Student: What surface of the target does this nanobody cover?

Tutor: The target is poly(A) polymerase from Lachnospiraceae, possibly just one domain of it. The nanobody covers a largely helical patch where acidic side chains lie near a lysine, alanines and a tyrosine. All structures and binding outcomes here are computed, not measured.

Student: The target sequence is: MKIDKVKDIDQLFEVVDGCDGGVTLVTTEGDRLNIKSKLTQYVALSYIFTAGSRIGEMELLADKPEDEAKLKAYIDSQSK

The starting nanobody, numbered sequentially rather than by an antibody scheme, is: QVQLVESGGGLVQAGGSLRLSCAASGFIFSKHEDWWYRQAPGKEREWVAAITSSGGLTWYADSVKGRFTISRDNAKNTVYLQMNSLKPEDTAVYYCNVRERLGPNVWRHYWGQGTQVTVSA

Computed backbone of the complex, before any changes:
Amino acid sequence: MKIDKVKDIDQLFEVVDGCDGGVTLVTTEGDRLNIKSKLTQYVALSYIFTAGSRIGEMELLADKPEDEAKLKAYIDSQSK
Amino acid sequence: QVQLVESGGGLVQAGGSLRLSCAASGFIFSKHEDWWYRQAPGKEREWVAAITSSGGLTWYADSVKGRFTISRDNAKNTVYLQMNSLKPEDTAVYYCNVRERLGPNVWRHYWGQGTQVTVSA
């Protein structure tokens, strides 16, 4: 799922923290970051900040379908 | 100390509707997410629907999206699963799962006993 609609990245990471399974952020260069770890979330934040207009190339992946549905619902709520 | 009681299951014809309830006691319900799961005989338990503690966010499995609606009444410590347009494939024991967040990645789970839903052709 895409993250370009997300206005509050810290809140996105809080939703990730509540997921049961693994959550991966795919960078603009195709690197895969496991953002269930706080250290990796700091790295991911740097990638998001520097992506600029390329944030639409980044992708968020959840291992469990229930976590994917939760994240999608949250991101869709940000389109306001 | 936490007690969960599911109710509202039963036998219904295909196309019919049922409303399941999950009533909770022994904690502050408004601080807990509610998740519904179901398990058919011989199959793995699968996730159905979930709702945040405030009710501000809901999400559903693709198999039930548009047919099932989850809601909550925090004054009554109760979560509801409205199941419309029921299909024989929805036949299962439905379980309420209440999740207490104790920390950033720390969740305590509580499970109900389950309620049987049977949908006849």
């Amino acid at each position: 799922m895409k993250i370009d609609k997300v206005k509050d990245i810290d809140q996105l990471f809080e939703v990730v923290d509540g997921c049961d399974g693994g959550v991966t952020l795919v960078t603009t260069e195709g690197d895969r970051l496991n953002i269930k770890s706080k250290l990796t979330q700091y790295v991911a934040l740097s990638y998001i900040f520097t992506a600029g207009s390329r944030i639409g190339e980044m992708e968020l992946l959840a291992d469990k379908p229930e976590d994917e549905a939760k994240l999608k619902a949250y991101i869709d709520s940000q389109s306001k | 100390q936490v007690q969960l009681v599911e109710s509202g299951g039963g036998l219904v014809q295909a196309g019919g509707s049922l409303r399941l309830s999950c009533a909770a006691s022994g904690f502050i319900f408004s601080k807990h997410e509610d998740w519904w799961y179901r398990q058919a005989p011989g199959k793995e338990r699968e996730w159905v629907a979930a709702i945040t503690s405030s009710g501000g966010l809901t999400w559903y499995a693709d198999s039930v999206k548009g047919r099932f609606t989850i809601s909550r009444d925090n004054a009554k410590n109760t979560v509801y699963l409205q199941m419309n347009s029921l299909k024989p494939e929805d036949t299962a024991v439905y379980y309420c799962n209440v999740r207490e967040r104790l920390g950033p990645n720390v969740w305590r789970h509580y499970w109900g006993q389950g309620t049987q839903v049977t949908v006849s052709a």

How do they meet?

Tutor: In the binder's CDR1, Glu33 forms a salt bridge with target Lys70, and Trp35 rests on target Glu66. Framework Trp47 and CDR2's Leu57 and Trp59 cover the target helix from Glu66 to Tyr74. In CDR3, Arg99 pairs with target Asp20, Asn105 touches target Asp17 and Lys36, and Trp107 lies against target Gly18.

Student: What happens to binding with serine in place of Phe29 and isoleucine in place of Thr58?

Tutor: It is predicted to improve, making this the running best. The contacts don't explain why: position 29 has no steady partner, and either residue at 58 only grazes target Ala73. Elsewhere, binder Trp59 takes over target Ala73 from Leu57, binder Arg101 meets target Glu14, and binder Trp59 and Asn105 lose hydrogen bonds.

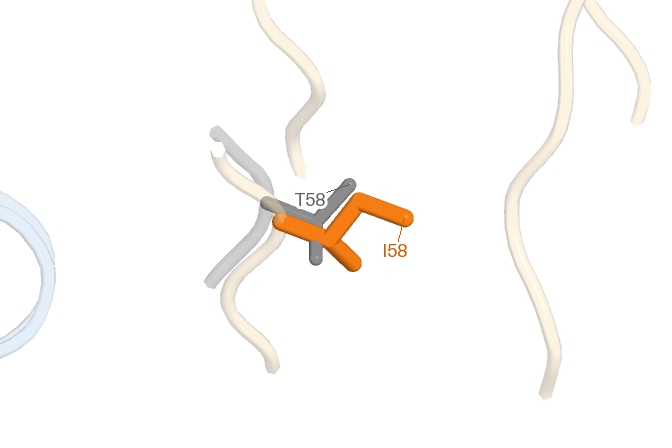
Isoleucine in place of Thr58, old side chain gray and new orange, with no target residue (otherwise blue) close enough to draw. Here and below, any dashes link polar atoms that lie close in one sampled model; the text counts only contacts that most of the models share.

Student: In what direction, if any, would isoleucine in place of Leu57, tyrosine in place of Arg99 and threonine in place of Asn105 move binding?

Tutor: Sharply downward, in the prediction. The old residues touch target Tyr74, Asp20 and Asp17 respectively, while the variant cannot be placed reliably. Losing the Asp20 salt bridge may contribute, but no change is isolated.

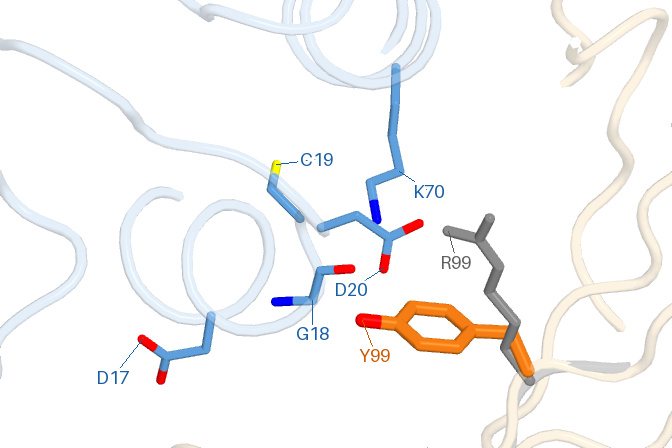
Tyrosine in place of Arg99, laid onto the earlier pose beside target Asp20 and Lys70.

Student: Does combining lysine in place of Leu57, valine in place of Ile58 and serine in place of Arg99 hurt binding?

Tutor: Yes, predicted binding suffers greatly, and no convincing complex emerges. Serine cannot form arginine's salt bridge with target Asp20, and lysine brings a charge where leucine meets target Tyr74. Either could matter.

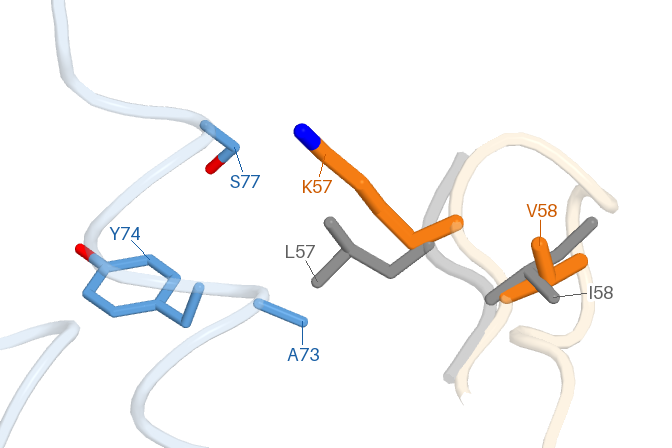
Lysine in place of Leu57 and valine in place of Ile58, overlaid on the earlier pose near target Ala73 and Tyr74.

Student: Where does tyrosine in place of Trp107 stand relative to the running best?

Tutor: About level in predicted binding, so tryptophan stays. Tyrosine keeps the contact with target Gly18 and adds Asp17, suggesting that either ring does much the same job.

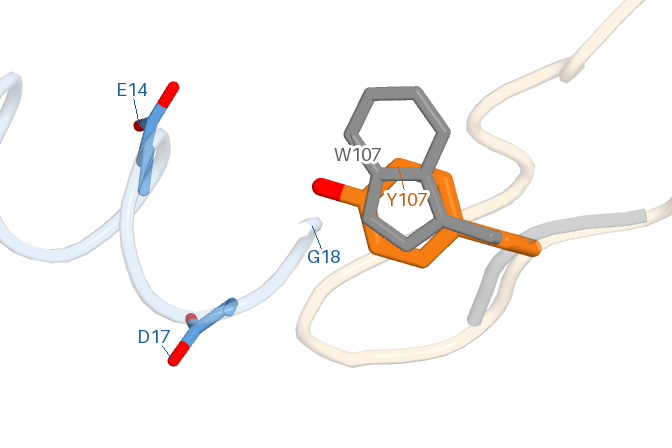
Tyrosine in place of Trp107, near target Asp17 and Gly18.

Student: Would tyrosine in place of Leu57 and glutamate in place of Arg101 leave the nanobody binding any differently?

Tutor: Yes, it is expected to bind far more weakly, with no dependable pose. Binder Arg101 has a salt bridge to target Glu14, which glutamate might repel. Tyrosine may also be too bulky for leucine's spot against target Tyr74.

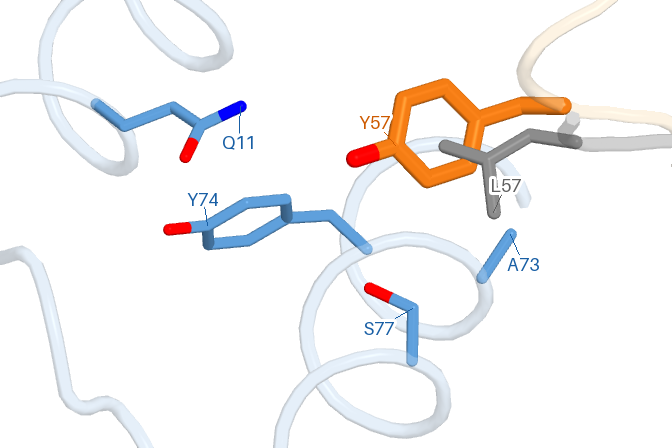
Tyrosine in place of Leu57, near target Ala73, Tyr74 and Ser77.

Student: For asparagine in place of Leu57 with isoleucine in place of Arg99, which way does binding go, if either?

Tutor: Downward: computed binding deteriorates. The new contacts are uncertain, but this step removes both a nonpolar partner for target Tyr74 and a positive partner for target Asp20.

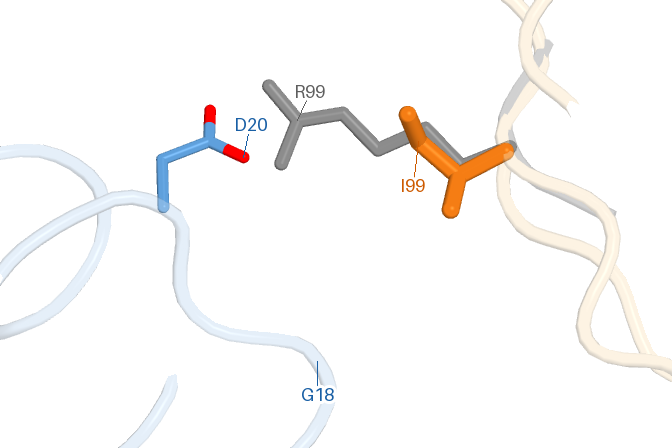
Isoleucine in place of Arg99, set on the earlier pose beside target Gly18 and Asp20.

Student: What happens with tyrosine in place of Glu33 and arginine in place of Leu57?

Tutor: Predicted binding deteriorates badly, leaving no trustworthy arrangement. Target Lys70 loses its acidic partner, and a positive charge replaces the leucine against nearby Tyr74. Both are plausible costs.

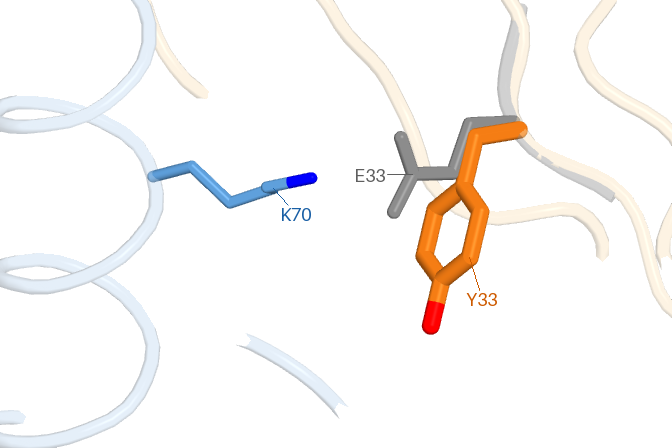
Tyrosine in place of Glu33, laid onto the earlier pose by target Lys70.

Student: In what direction, if any, would arginine in place of Trp35, threonine in place of Leu57 and serine in place of Trp107 move binding?

Tutor: Far downward, as modelled. The original side chains cover target Glu66, Tyr74 and Gly18 respectively. Perhaps too much packing goes at once, though without a credible pose the cause stays open.

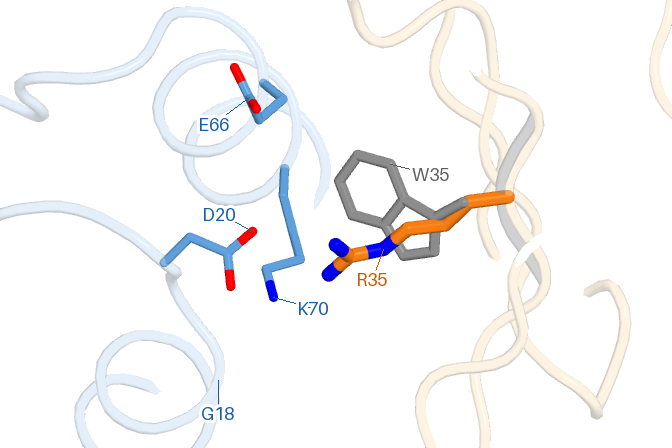
Arginine in place of Trp35, overlaid on the earlier pose near target Glu66 and Lys70.

Student: Does asparagine in place of Trp107 hurt binding?

Tutor: No, it is predicted to help greatly, and it joins the running best. Where tryptophan simply lies against target Gly18, asparagine hydrogen-bonds to that residue's backbone and to target Asp20. A small amide seems to suit this polar spot better than either ring.

Other contacts shift too. Binder Arg99 gains a salt bridge with target Asp67, and binder Glu33 and Tyr37 settle against target Lys70 and Glu66 respectively, while some packing on target Glu14 and Asp17 is lost.

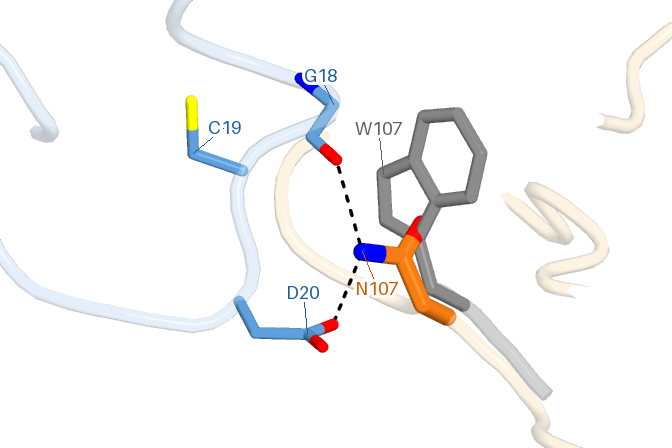
Asparagine in place of Trp107 near target Gly18 and Asp20, with the old binder laid onto the new pose.

Student: Where does a variant with alanine in place of Arg99, asparagine in place of Arg101 and tyrosine in place of Asn107 stand?

Tutor: Far behind the running best in predicted binding, with its placement unresolved. It gives up Arg99's salt bridges to target Asp20 and Asp67, Arg101's to target Glu14 and Asp17, and the newly gained amide. Their separate costs are unknown.

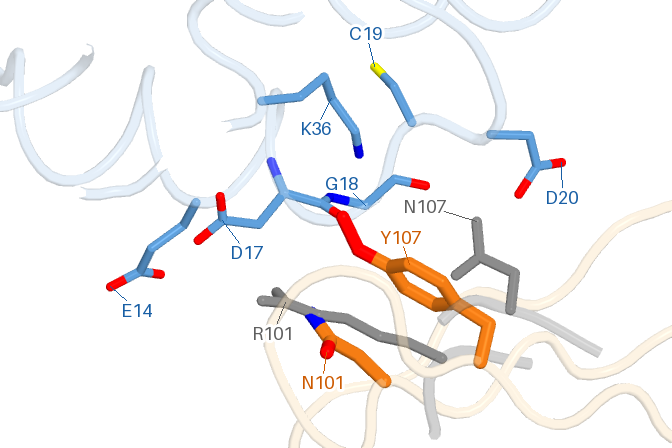
Tyrosine in place of Asn107 and asparagine in place of Arg101, near target Glu14, Asp17 and Asp20.

Student: Would phenylalanine in place of Trp35, tyrosine in place of Arg101 and glycine in place of Asn105 leave it binding any differently?

Tutor: Yes, more strongly by prediction, and all three changes carry forward. Phenylalanine still rests on target Glu66. Tyrosine gives up arginine's salt bridges and lies across target Asp17 and Gly18. Glycine loses the contacts with target Lys36 but keeps the backbone hydrogen bond to Asp17, which needs no side chain.

Binder Trp59 also leaves target Ala73 and regains its bond to the Glu66 backbone, while binder Leu57 and Pro104 gain packing. The overall fit may be better, but no single change earns the credit.

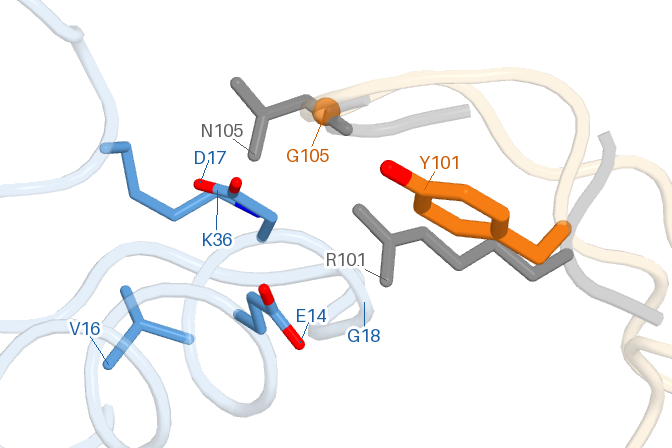
Tyrosine in place of Arg101 and glycine in place of Asn105, near target Asp17, Gly18 and Lys36.

Student: For asparagine in place of Ser54 with alanine in place of Gly103, which way does binding go, if either?

Tutor: Neither way appreciably, as computed, so the running best stands. Before and after, position 54 has no steady contact and 103 only brushes target Asp17, which probably explains it.

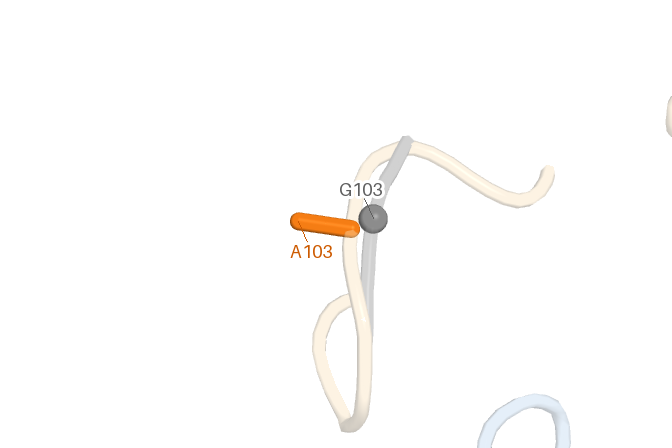
Alanine in place of Gly103, with no target residue near enough to draw.

Student: What happens with leucine in place of Arg99 and asparagine in place of Pro104?

Tutor: Binding is expected to fall steeply, and no reliable complex appears. Proline's contact with target Asp17 may count, but I suspect the arginine: leucine can neither pair with target Asp20 and Asp67 nor offer a side-chain hydrogen bond to the Gly18 backbone.

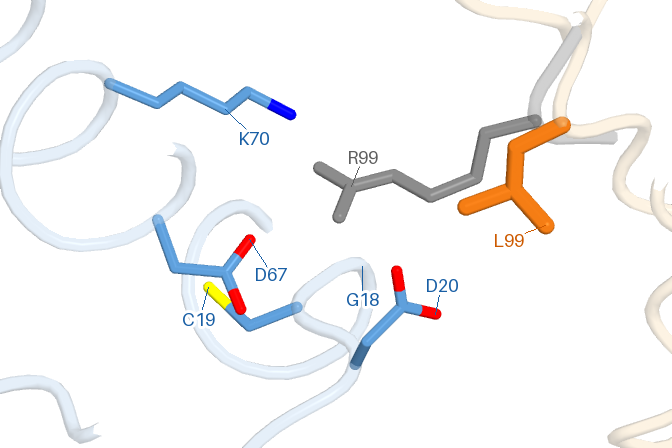
Leucine in place of Arg99, set on the earlier pose near target Gly18, Asp20 and Asp67.

Student: In what direction, if any, would threonine in place of Glu33 and glutamate in place of Arg99 move binding?

Tutor: Strongly downward, the prediction says, with the pose in doubt. Threonine cannot keep the salt bridge to target Lys70. Glutamate removes arginine's like charge near that lysine, but would presumably repel target Asp20 and Asp67.

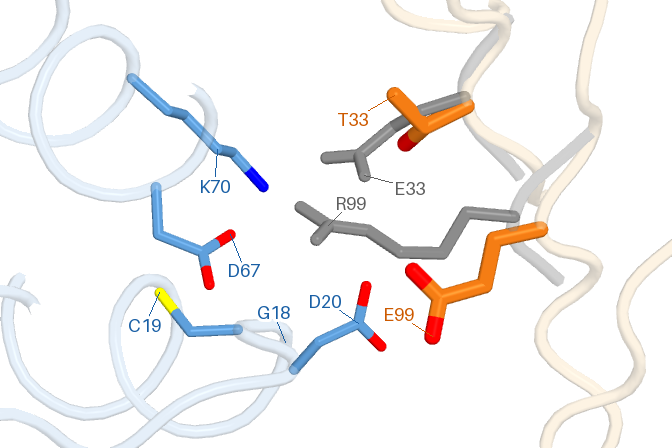
Glutamate in place of Arg99 and threonine in place of Glu33, on the earlier pose near target Asp20, Asp67 and Lys70.

Student: Does asparagine in place of Arg99, with aspartate in place of Gly103, hurt binding?

Tutor: Yes, modelled binding is much worse. Asparagine keeps the hydrogen bond to target Gly18's backbone but loses the salt bridges, and aspartate finds no steady partner. Binder Gly105 and Asn107 also lose hydrogen bonds to target Asp17 and Asp20 respectively. Arginine's charge and reach may anchor the loop, though the added aspartate could share the blame.

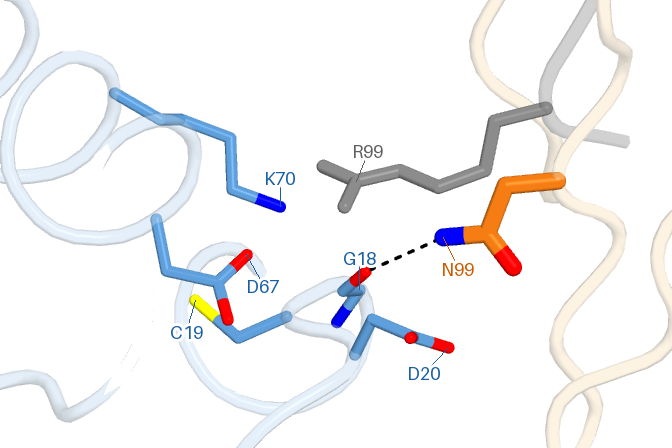
Asparagine in place of Arg99, near target Gly18, Asp20 and Asp67.

Student: Where does a variant with asparagine in place of Gly103 and valine in place of Pro104 stand?

Tutor: Roughly level with the running best in predicted binding, and neither change is kept. Valine rests on target Asp17 as proline does, and position 103 still hardly reaches it, so proline's ring seems dispensable.

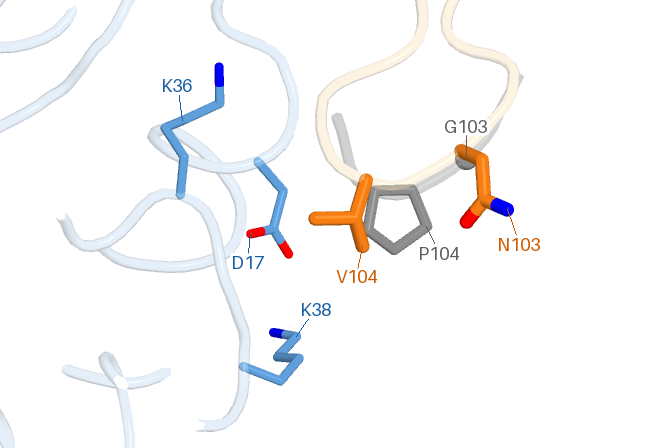
Valine in place of Pro104 and asparagine in place of Gly103, near target Asp17, Lys36 and Lys38.

Student: Would glutamine in place of Glu33 leave the nanobody binding any differently?

Tutor: Yes, far more weakly, according to the prediction. The salt bridge to target Lys70 becomes a hydrogen bond. Glutamine is nearly glutamate's size but neutral, so this lone change points to the charge itself as important.

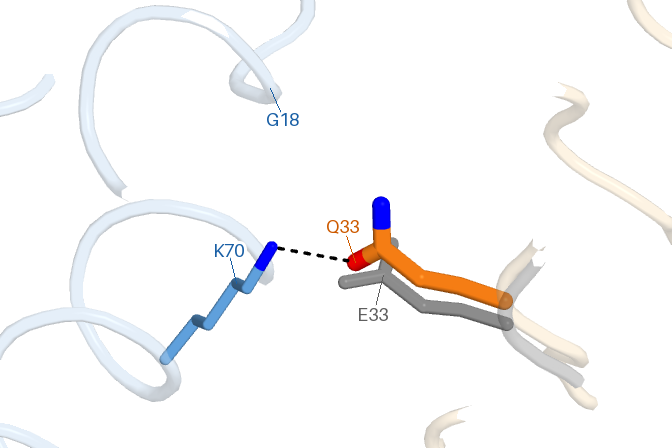
Glutamine in place of Glu33, near target Gly18 and Lys70.

Student: For arginine in place of Leu57 alone, which way does binding go, if either?

Tutor: Downward: predicted binding drops heavily, with no clear docking position. Leucine nestles against target Lys70, Ala73 and Tyr74. A long, positive side chain probably suits neither that largely nonpolar surface nor the lysine's charge.

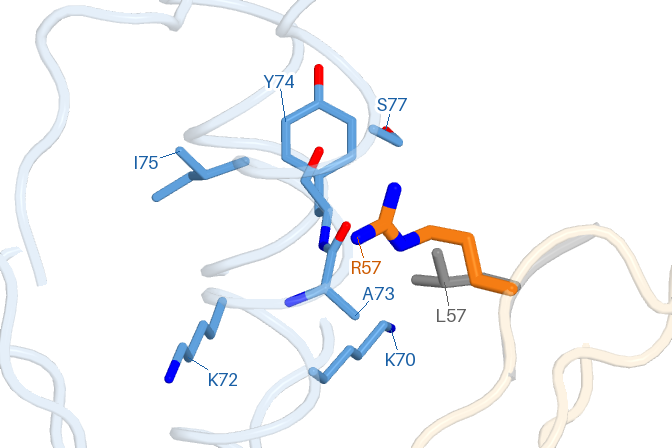
Arginine in place of Leu57, overlaid on the earlier pose near target Lys70, Ala73 and Tyr74.

Student: What happens with isoleucine in place of Leu57 and aspartate in place of Arg99?

Tutor: Computed binding deteriorates severely, and the binder's position is uncertain. Aspartate would face the acidic target Asp20 and Asp67, arginine's former partners. That alone might explain the loss, so isoleucine's own effect is unknown.

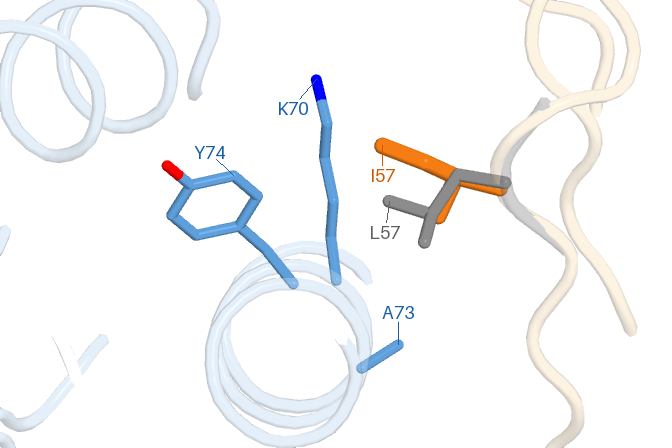
Isoleucine in place of Leu57, laid onto the earlier pose near target Lys70, Ala73 and Tyr74.

Student: Which design is best overall?

Tutor: The one carrying Ser29, Phe35, Ile58, Tyr101, Gly105 and Asn107, which is predicted to bind far better than the start: QVQLVESGGGLVQAGGSLRLSCAASGFISSKHEDFWYRQAPGKEREWVAAITSSGGLIWYADSVKGRFTISRDNAKNTVYLQMNSLKPEDTAVYYCNVREYLGPGVNRHYWGQGTQVTVSA

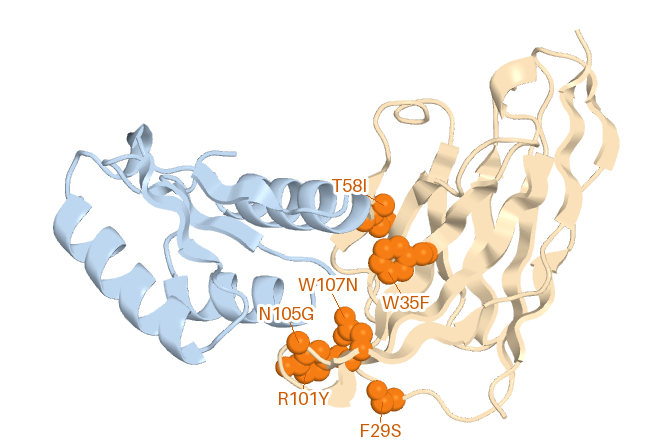
The final complex, target pale blue and binder pale orange, with side chains that differ from the start as orange spheres.

Student: So what does this target want from a binder?

Tutor: The predictions favor matched charges: binder Glu33 against target Lys70, and binder Arg99 against target Asp20 and Asp67. Every step replacing Arg99 fares worse, though none changes it alone. At binder position 107 they favor a small amide that hydrogen-bonds to target Gly18 and Asp20.

Around those polar contacts, the favored design has nonpolar Leu57 on the target helix, aromatic side chains at 35, 37, 47 and 59 around target Glu66, and Tyr101 over target Asp17 and Gly18. Binder positions 54, 103 and 104 tolerate the neutral replacements that leave Arg99 intact. The predictions argue against neutralizing 33, removing or reversing the charge at 99, putting arginine at 57, or returning a bulky ring to 107.